Scientist: Our target is a SiaC family regulatory phosphoprotein domain-containing protein from Flavobacteriales, and the site spans strands, loops and parts of helices. The binder is a nanobody, numbered sequentially along its chain rather than by an antibody scheme.

The target sequence is: MKFHNLCIGTNGSFEVYQKITNLLGVNPNEEEGFEIWTYQVVTYEEDEYFDYINAFLNLLEPNFEKLKDLNIYQEDVTIWLFYEYEKQCSMSFNPQETKRLGESGVSLNIDCIKKEIYK

The starting nanobody is: QVQLVESGGGLVQAGGSLRLSCGASGTSVSKYIMGWYRQASGKQRELVASINTDGETYYADSVKGRFTISRDNAKNTVYLQMNSLKPEDTAVYYCKALRFEKGRWHIYWGQGTQVTVSS

Predicted starting complex, target first:
């Protein structure tokens, strides 16, 4: 199971949190409070690959200037992969998407967690 | 290195008041978004109040007008003044410190302090 998160720091402003939702047009995960605006896409092993890096950059790139108007800069934005794996935590990154991510100034963070199976 | 220690919880009659304290060590509270969360038995943890690095405050609707968050930088302490307490305010109250710095989230939780409001 994979959790793909787009995370944006709000400096603890609920108004900024609401404005990010309106600006990006997607609904955040509200369980973590509003200090971090989090849009999450979950996939399972049987699902097709979700191209989260390009999907999240597609949301961000048209809106970087408007995010700056909210005092949100590239250093306030992070893409996360939480990879809950059974046997191997395998991933690959093609040269085009790594170049795009590097030019965006947005950080990618990955956490691989081995799934414990109870009998 | 950063540690948060809550104090000031206890048993109080409905309509009474308490002041919670969150003492920080290993860092300055002025650098963090500081928050109070609470978790009642069998419920999810919820944000009660926060204060950002600019001093802007947020309050959950259930506590507006009754609770006040404040920060004393000289004592490196954050307070939650709780007035007009109700049995529904019974929970473990947690202090949280959050700072976003260069693509990394720094999140710290205190151990919690029990507040019990009797009818």
């Amino acid at each position: 199971m994979k959790f793909h998160n787009l995370c944006i720091g709000t400096n603890g402003s609920f108004e900024v949190y609401q404005k990010i939702t309106n600006l990006l047009g997607v609904n955040p995960n509200e369980e973590e409070g509003f200090e971090i605006w989090t849009y999450q896409v979950v996939t399972y092993e049987e699902d097709e690959y979700f191209d989260y890096i390009n999907a999240f950059l597609n949301l961000l790139e048209p809106n970087f200037e408007k995010l700056k108007d909210l005092n949100i800069y590239q250093e306030d934005v992070t893409i996360w992969l939480f990879y809950e794996y059974e046997k191997q935590c395998s991933m690959s990154f093609n040269p085009q998407e790594t170049k795009r991510l590097g030019e965006s100034g947005v950080s990618l963070n990955i956490d691989c967690i081995k799934k414990e199976i109870y009998k | 290195q950063v540690q948060l220690v809550e104090s000031g919880g206890g048993l109080v009659q409905a309509g009474g008041s308490l002041r919670l304290s969150c003492g920080a060590s290993g860092t300055s509270v002025s650098k963090y978004i500081m928050g109070w969360y609470r978790q009642a038995s069998g419920k999810q943890r919820e944000l009660v109040a926060s204060i950002n690095t600019d001093g802007e405050t947020y309050y959950a609707d259930s506590v507006k007008g009754r609770f006040t968050i404040s920060r004393d930088n000289a004592k490196n302490t954050v307070y939650l003044q709780m007035n007009s307490l109700k049995p529904e305010d019974t929970a473990v109250y947690y202090c949280k410190a959050l700072r976003f710095e260069k693509g990394r989230w720094h999140i710290y939780w205190g151990q919690g302090t029990q507040v019990t409001v009797s009818s």

How do they meet?

Colleague: Every structure and outcome here is computed, with nothing measured. The nanobody's CDR1 and CDR2 loops lie against target N11, G12 and F14. Its framework meets target F34 and E35, while CDR3 reaches across target I36 toward E75, D76 and N109.

Scientist: The first mutant combines S50F in CDR2 with F100Y in CDR3. What happens?

Colleague: Predicted binding is far weaker than for the start, which we keep. Binder S50 only grazes target G12 and F34, and F100 rests against target E75 and D76. The mutant cannot be placed reliably. A ring at 50 might crowd the interface, but either change could be responsible.

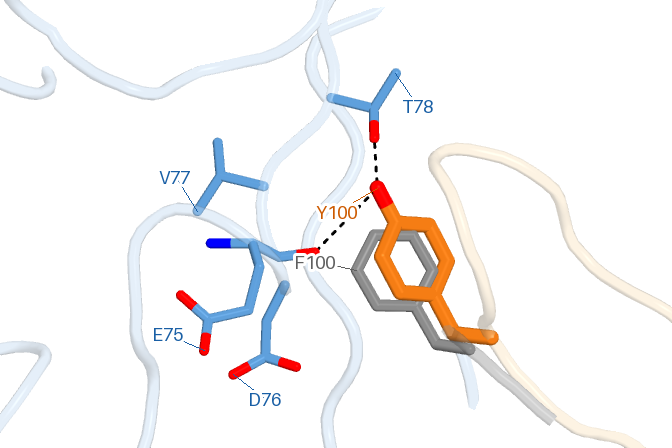
F100Y is shown near target E75, D76 and T78, with the old side chain gray, the new one orange and target residues blue. Dashes in these pictures mark polar contacts in a single prediction; a bond that most other predictions lack is treated as absent in the text.

Scientist: What about N52Q and Y58W, both in CDR2?

Colleague: That pair is predicted to bind far more weakly, with no dependable docking. Binder N52 hydrogen-bonds to the backbone of target N11, and Y58 lies against target F14 and F34. Both changes preserve the general chemistry but add size, which these spots may not accommodate.

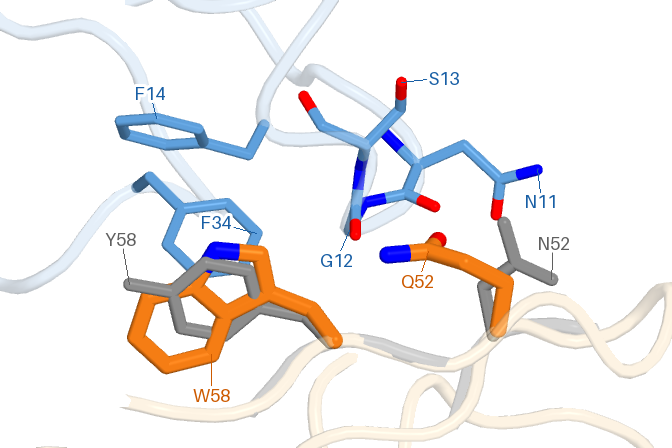
N52Q and Y58W are overlaid on the earlier design's pose, beside target N11, F14 and F34.

Scientist: And D54S with Y58E, in the same loop?

Colleague: Predicted binding is much weaker, and the binding position is uncertain. Serine may be too short to keep D54's hydrogen bond to target N11, while glutamate would bring a charge beside the oily target F14 and F34.

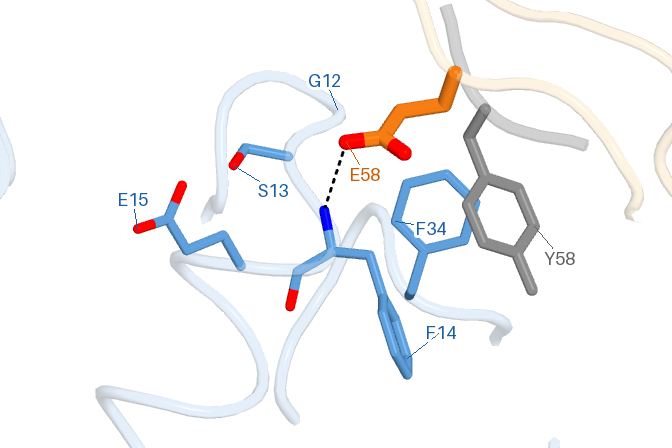
Y58E appears with target F14, E15 and F34.

Scientist: How do F100L and W105Y in CDR3 fare?

Colleague: This mutant is predicted to bind more tightly and becomes the best design so far. Binder W105 touches target G9 and I36, whereas Y105 lies against target I36, T78 and W80. L100 gives up phenylalanine's packing and just brushes target G9 and D76. Tyrosine may fit the strand surface better, though this pair cannot separate the two effects.

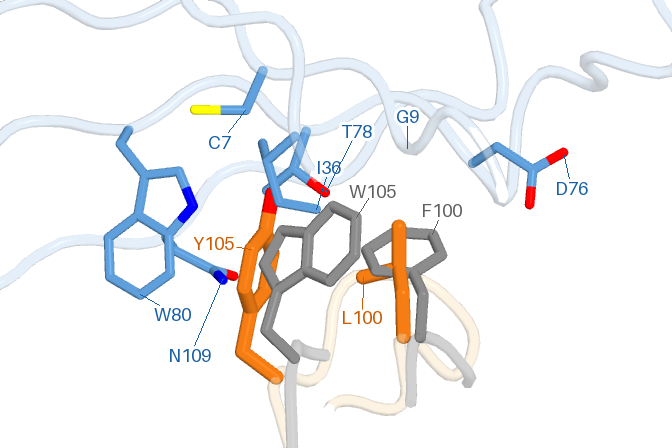
W105Y and F100L are drawn among target I36, D76, T78 and W80.

Scientist: On that background, what do S28T and I33V in CDR1 do?

Colleague: Predicted binding is stronger, so both carry forward. Binder position 28 has no lasting target contact either way, and V33 touches target N11 and G12 just as isoleucine does. Binder T53 gains a hydrogen bond from its backbone to target N11. Perhaps the smaller valine lets CDR2 settle closer, but neither change is tested alone.

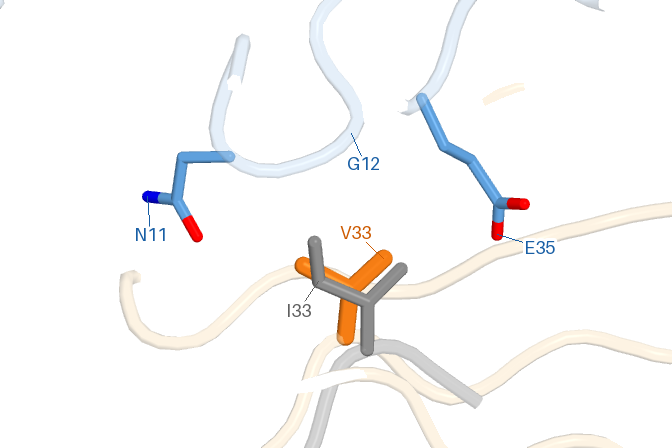
I33V is shown beside target N11, G12 and E35.

Scientist: What does Y105I in CDR3 do by itself?

Colleague: It makes predicted binding far weaker than for the best design so far. Isoleucine keeps target I36 but loses T78 and W80. Binder L100 shifts from target I36 to D76, and binder K102 loses its contacts with target E75 and S107. A short, branched side chain apparently cannot cover what the ring covers.

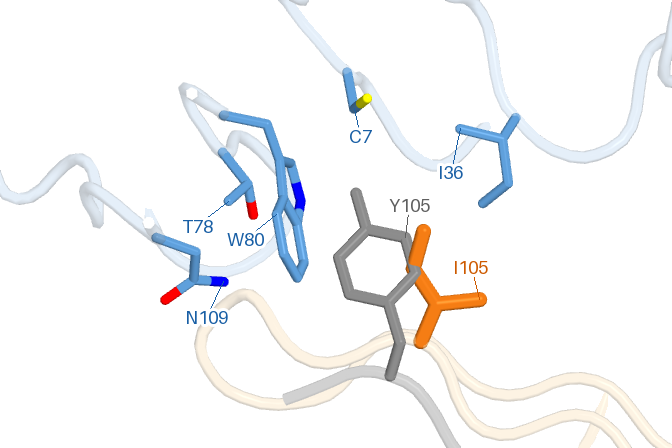
Y105I appears with target I36, T78 and W80.

Scientist: Suppose CDR3 takes L100K and Y105M together?

Colleague: The mutant is predicted to bind much more weakly, without a trustworthy arrangement. Binder L100 and Y105 both touch target I36 in the best design so far. Lysine would put a charge by that nonpolar side chain, and methionine lacks a flat ring to set against target W80.

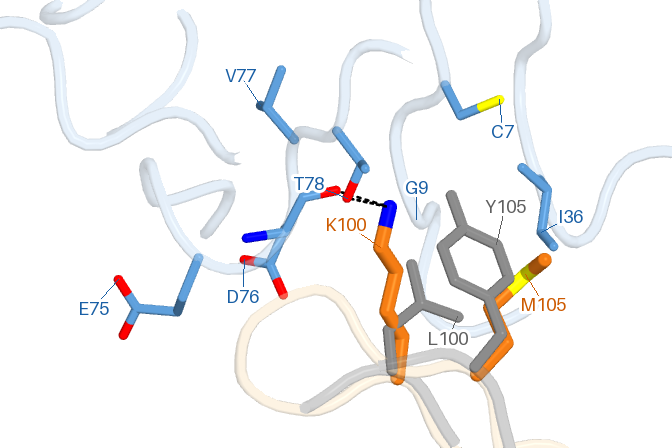
Y105M and L100K are shown near target I36, D76 and T78.

Scientist: And L100G with Y105H?

Colleague: Here too, predicted binding is far weaker. Glycine makes no stable contact, and histidine touches target C7 and I36 but misses T78 and W80. Binder G103 gains a backbone hydrogen bond to target T78, while K102 lets go of target E75 and S107. The lost packing probably outweighs that gain.

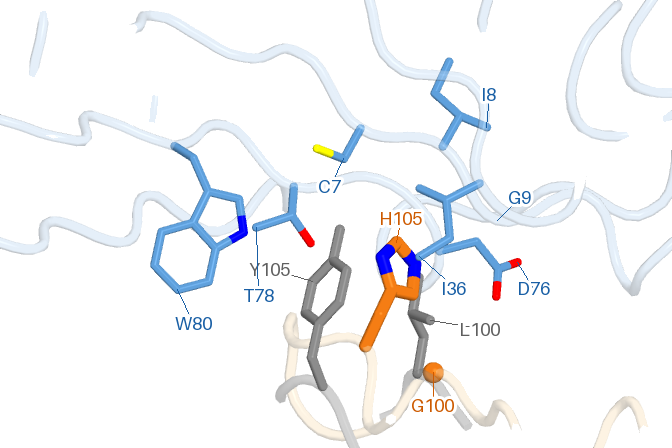
Y105H and L100G are drawn with target C7, I36, T78 and W80.

Scientist: Back in CDR2, what comes of D54Y and Y58M?

Colleague: They give much weaker predicted binding and no reliable placement. Binder D54, a small hydrogen-bond partner for target N11, becomes bulky, and the ring against target F14 and F34 becomes a flexible chain. Either could spoil the fit.

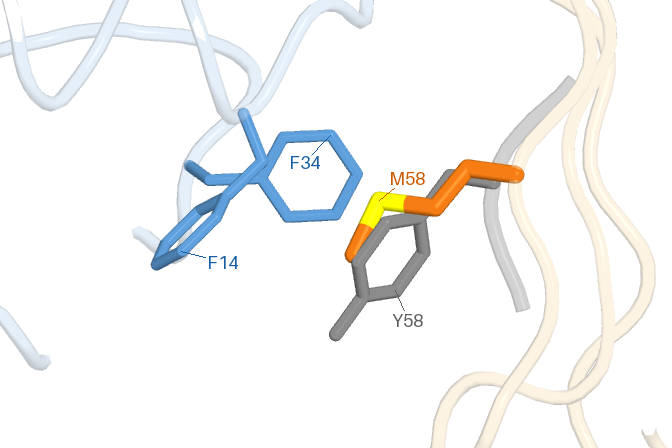
Y58M is shown next to target F14 and F34.

Scientist: How about K102A and G103L in CDR3?

Colleague: Predicted binding is far weaker, and the complex is too uncertain to read. Binder K102 leans on target E75, and the backbones of K102 and G103 hydrogen-bond to target S107 and N109, respectively. Glycine allows bends that leucine resists, so the loop may lose the shape those bonds need.

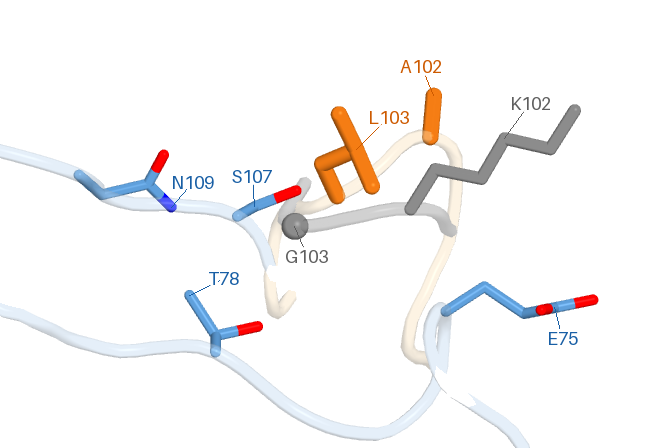
G103L and K102A appear with target E75, S107 and N109.

Scientist: What about T53D in CDR2 with Y105K in CDR3?

Colleague: This one is predicted to bind far more weakly, with no convincing orientation. Binder T53 hydrogen-bonds to target N11 through both backbone and side chain, and aspartate lacks its hydroxyl. Lysine is probably also a poor substitute for a ring on target I36, T78 and W80.

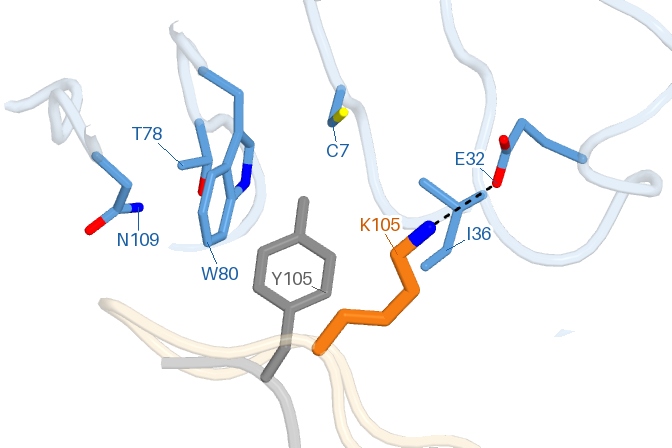
Y105K is drawn near target I36, T78 and W80.

Scientist: And L100Q alone, in CDR3?

Colleague: Predicted binding is weaker. Leucine's contact with target I36 gives way to packing against target D76 and hydrogen bonds to its backbone and to target T78. Meanwhile, binder K102 loses target E75 and S107. New hydrogen bonds may not pay when they displace bound water and disturb neighboring contacts.

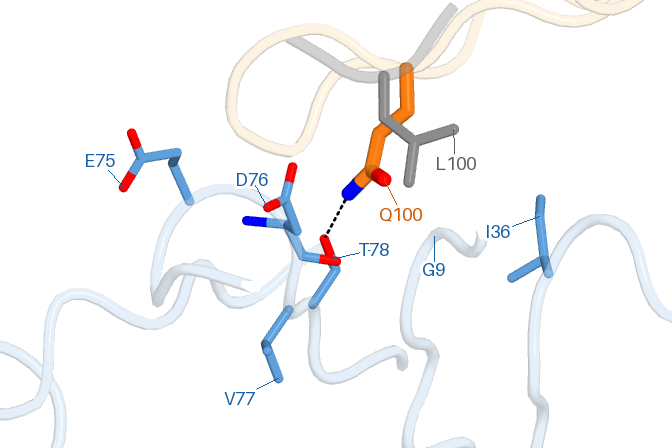
L100Q is shown among target I36, D76 and T78.

Scientist: What happens with V33R in CDR1 and L98K in CDR3?

Colleague: The pair is predicted to bind much more weakly and finds no dependable position. Binder V33 sits against target N11 and G12, and L98 against target E35 and I36. Positive charge might seem attractive near a glutamate, but long, charged side chains probably disrupt this close packing.

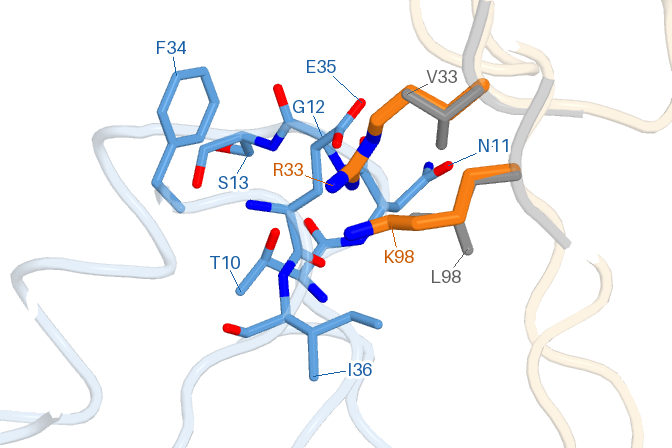
V33R and L98K are overlaid on the earlier design's pose, near target N11, G12, E35 and I36.

Scientist: And L98F by itself?

Colleague: Predicted binding is stronger, making this the best design so far. Phenylalanine keeps leucine's partners, target E35 and I36. Binder V33 now also reaches target E35, and framework Y37 meets target E32 and G33, although L100 loses target I36 and K102 loses its bond to target S107. The ring may seat the nanobody more snugly against the loop carrying target E35.

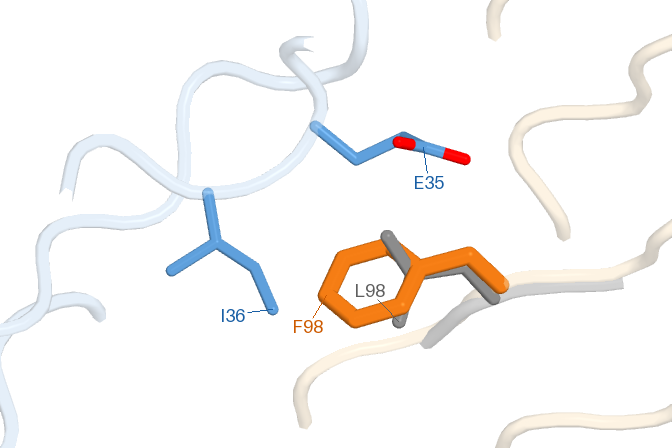
L98F appears beside target E35 and I36.

Scientist: From there, what do V33T and F98N do?

Colleague: They make predicted binding far weaker, leaving the placement unresolved. Binder V33 covers target N11, G12 and E35, and F98 covers target E35 and I36. Both replacements are polar, and asparagine is much smaller than phenylalanine. This patch seems to prefer nonpolar partners despite its own polar residues.

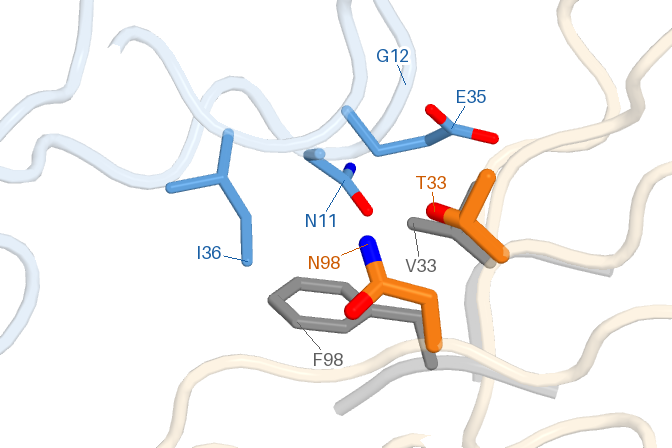
V33T and F98N are shown with target N11, G12, E35 and I36.

Scientist: How does K96H, at the base of CDR3, fare?

Colleague: It is predicted to bind more weakly. Lysine forms a salt bridge with target E35, whereas histidine offers a hydrogen bond, and binder Y37 loses touch with target G33. Histidine is mostly neutral, so the positive charge probably matters here.

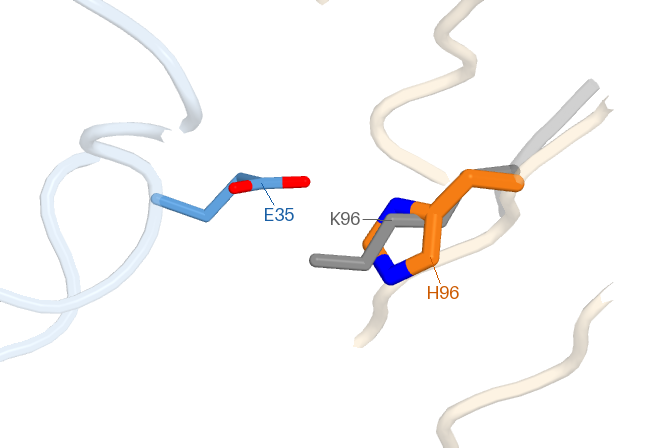
K96H is drawn beside target E35.

Scientist: What if Y105W restores the starting residue in CDR3?

Colleague: Predicted binding is weaker. Tryptophan keeps target I36, T78 and W80, including the hydrogen bond that tyrosine now makes to T78, and adds target C7. The local contacts therefore don't explain the result. Elsewhere, binder V33 loses target E35 and E56 loses a hydrogen bond to target S13, so the larger ring may shift the nanobody.

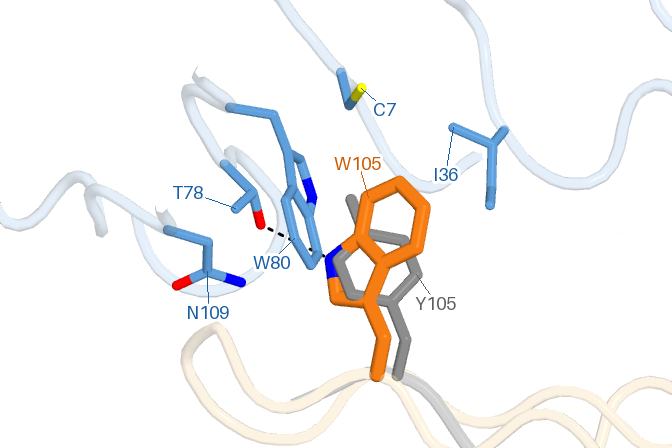
Y105W appears among target C7, I36, T78 and W80.

Scientist: And Y105T?

Colleague: That mutant is predicted to bind far more weakly. Threonine only skims target I36 and loses T78 and W80. Framework Y37 also loses target E32 and G33, and framework R45 loses its salt bridge to target E32. A hydroxyl seems of little use without the ring's reach.

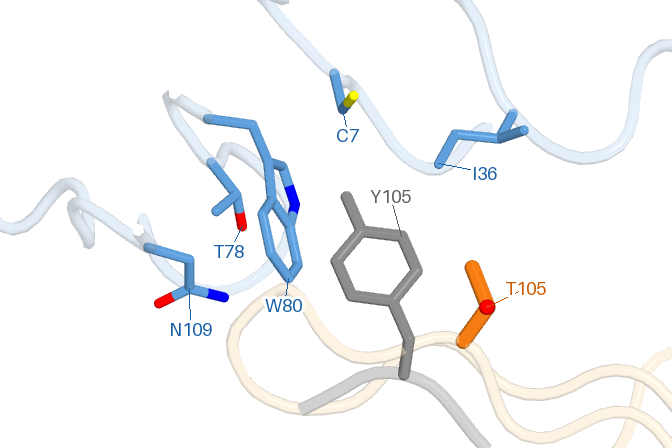
Y105T is shown near target I36, T78 and W80.

Scientist: Which design is best overall?

Colleague: The one carrying S28T, I33V, L98F, F100L and W105Y, which is predicted to bind far more tightly than the start and has a confidently modelled interface.

Its sequence is: QVQLVESGGGLVQAGGSLRLSCGASGTTVSKYVMGWYRQASGKQRELVASINTDGETYYADSVKGRFTISRDNAKNTVYLQMNSLKPEDTAVYYCKAFRLEKGRYHIYWGQGTQVTVSS

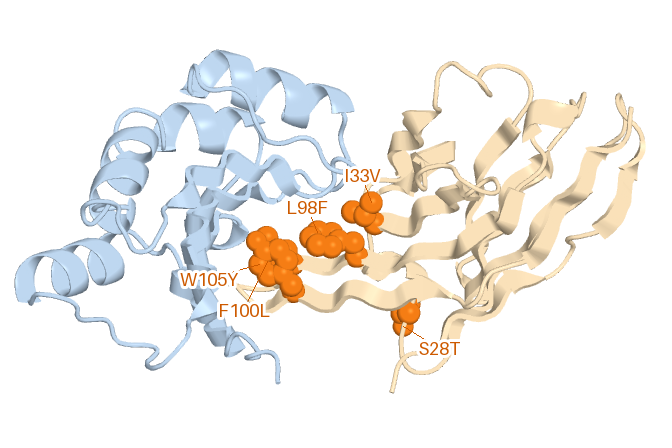
The whole final complex shows the target in pale blue and the binder in pale orange, with side chains that differ from the start as orange spheres.

Scientist: So what does this target want from a binder?

Colleague: The clearest evidence comes from single changes in CDR3. The predictions favor tyrosine at 105 across target I36, T78 and W80, phenylalanine at 98 against target E35 and I36, and lysine at 96 to pair with target E35. At 100, they prefer leucine to glutamine.

Paired changes give less certain guidance. They favor a compact, nonpolar residue at binder 33, the small polar N52, T53 and D54 around target N11, and Y58 against target F14 and F34. They also support keeping binder K102 and G103 beside target E75 and N109. Framework Y37, R45 and L47 contact the target loop from E32 to E35, but remain untested.

The predictions argue against shrinking or enlarging the side chain at 105 and, more tentatively, against adding bulk in CDR2 or putting polar or charged residues at 33 and 98. They favor preserving close packing over trading it for extra hydrogen bonds.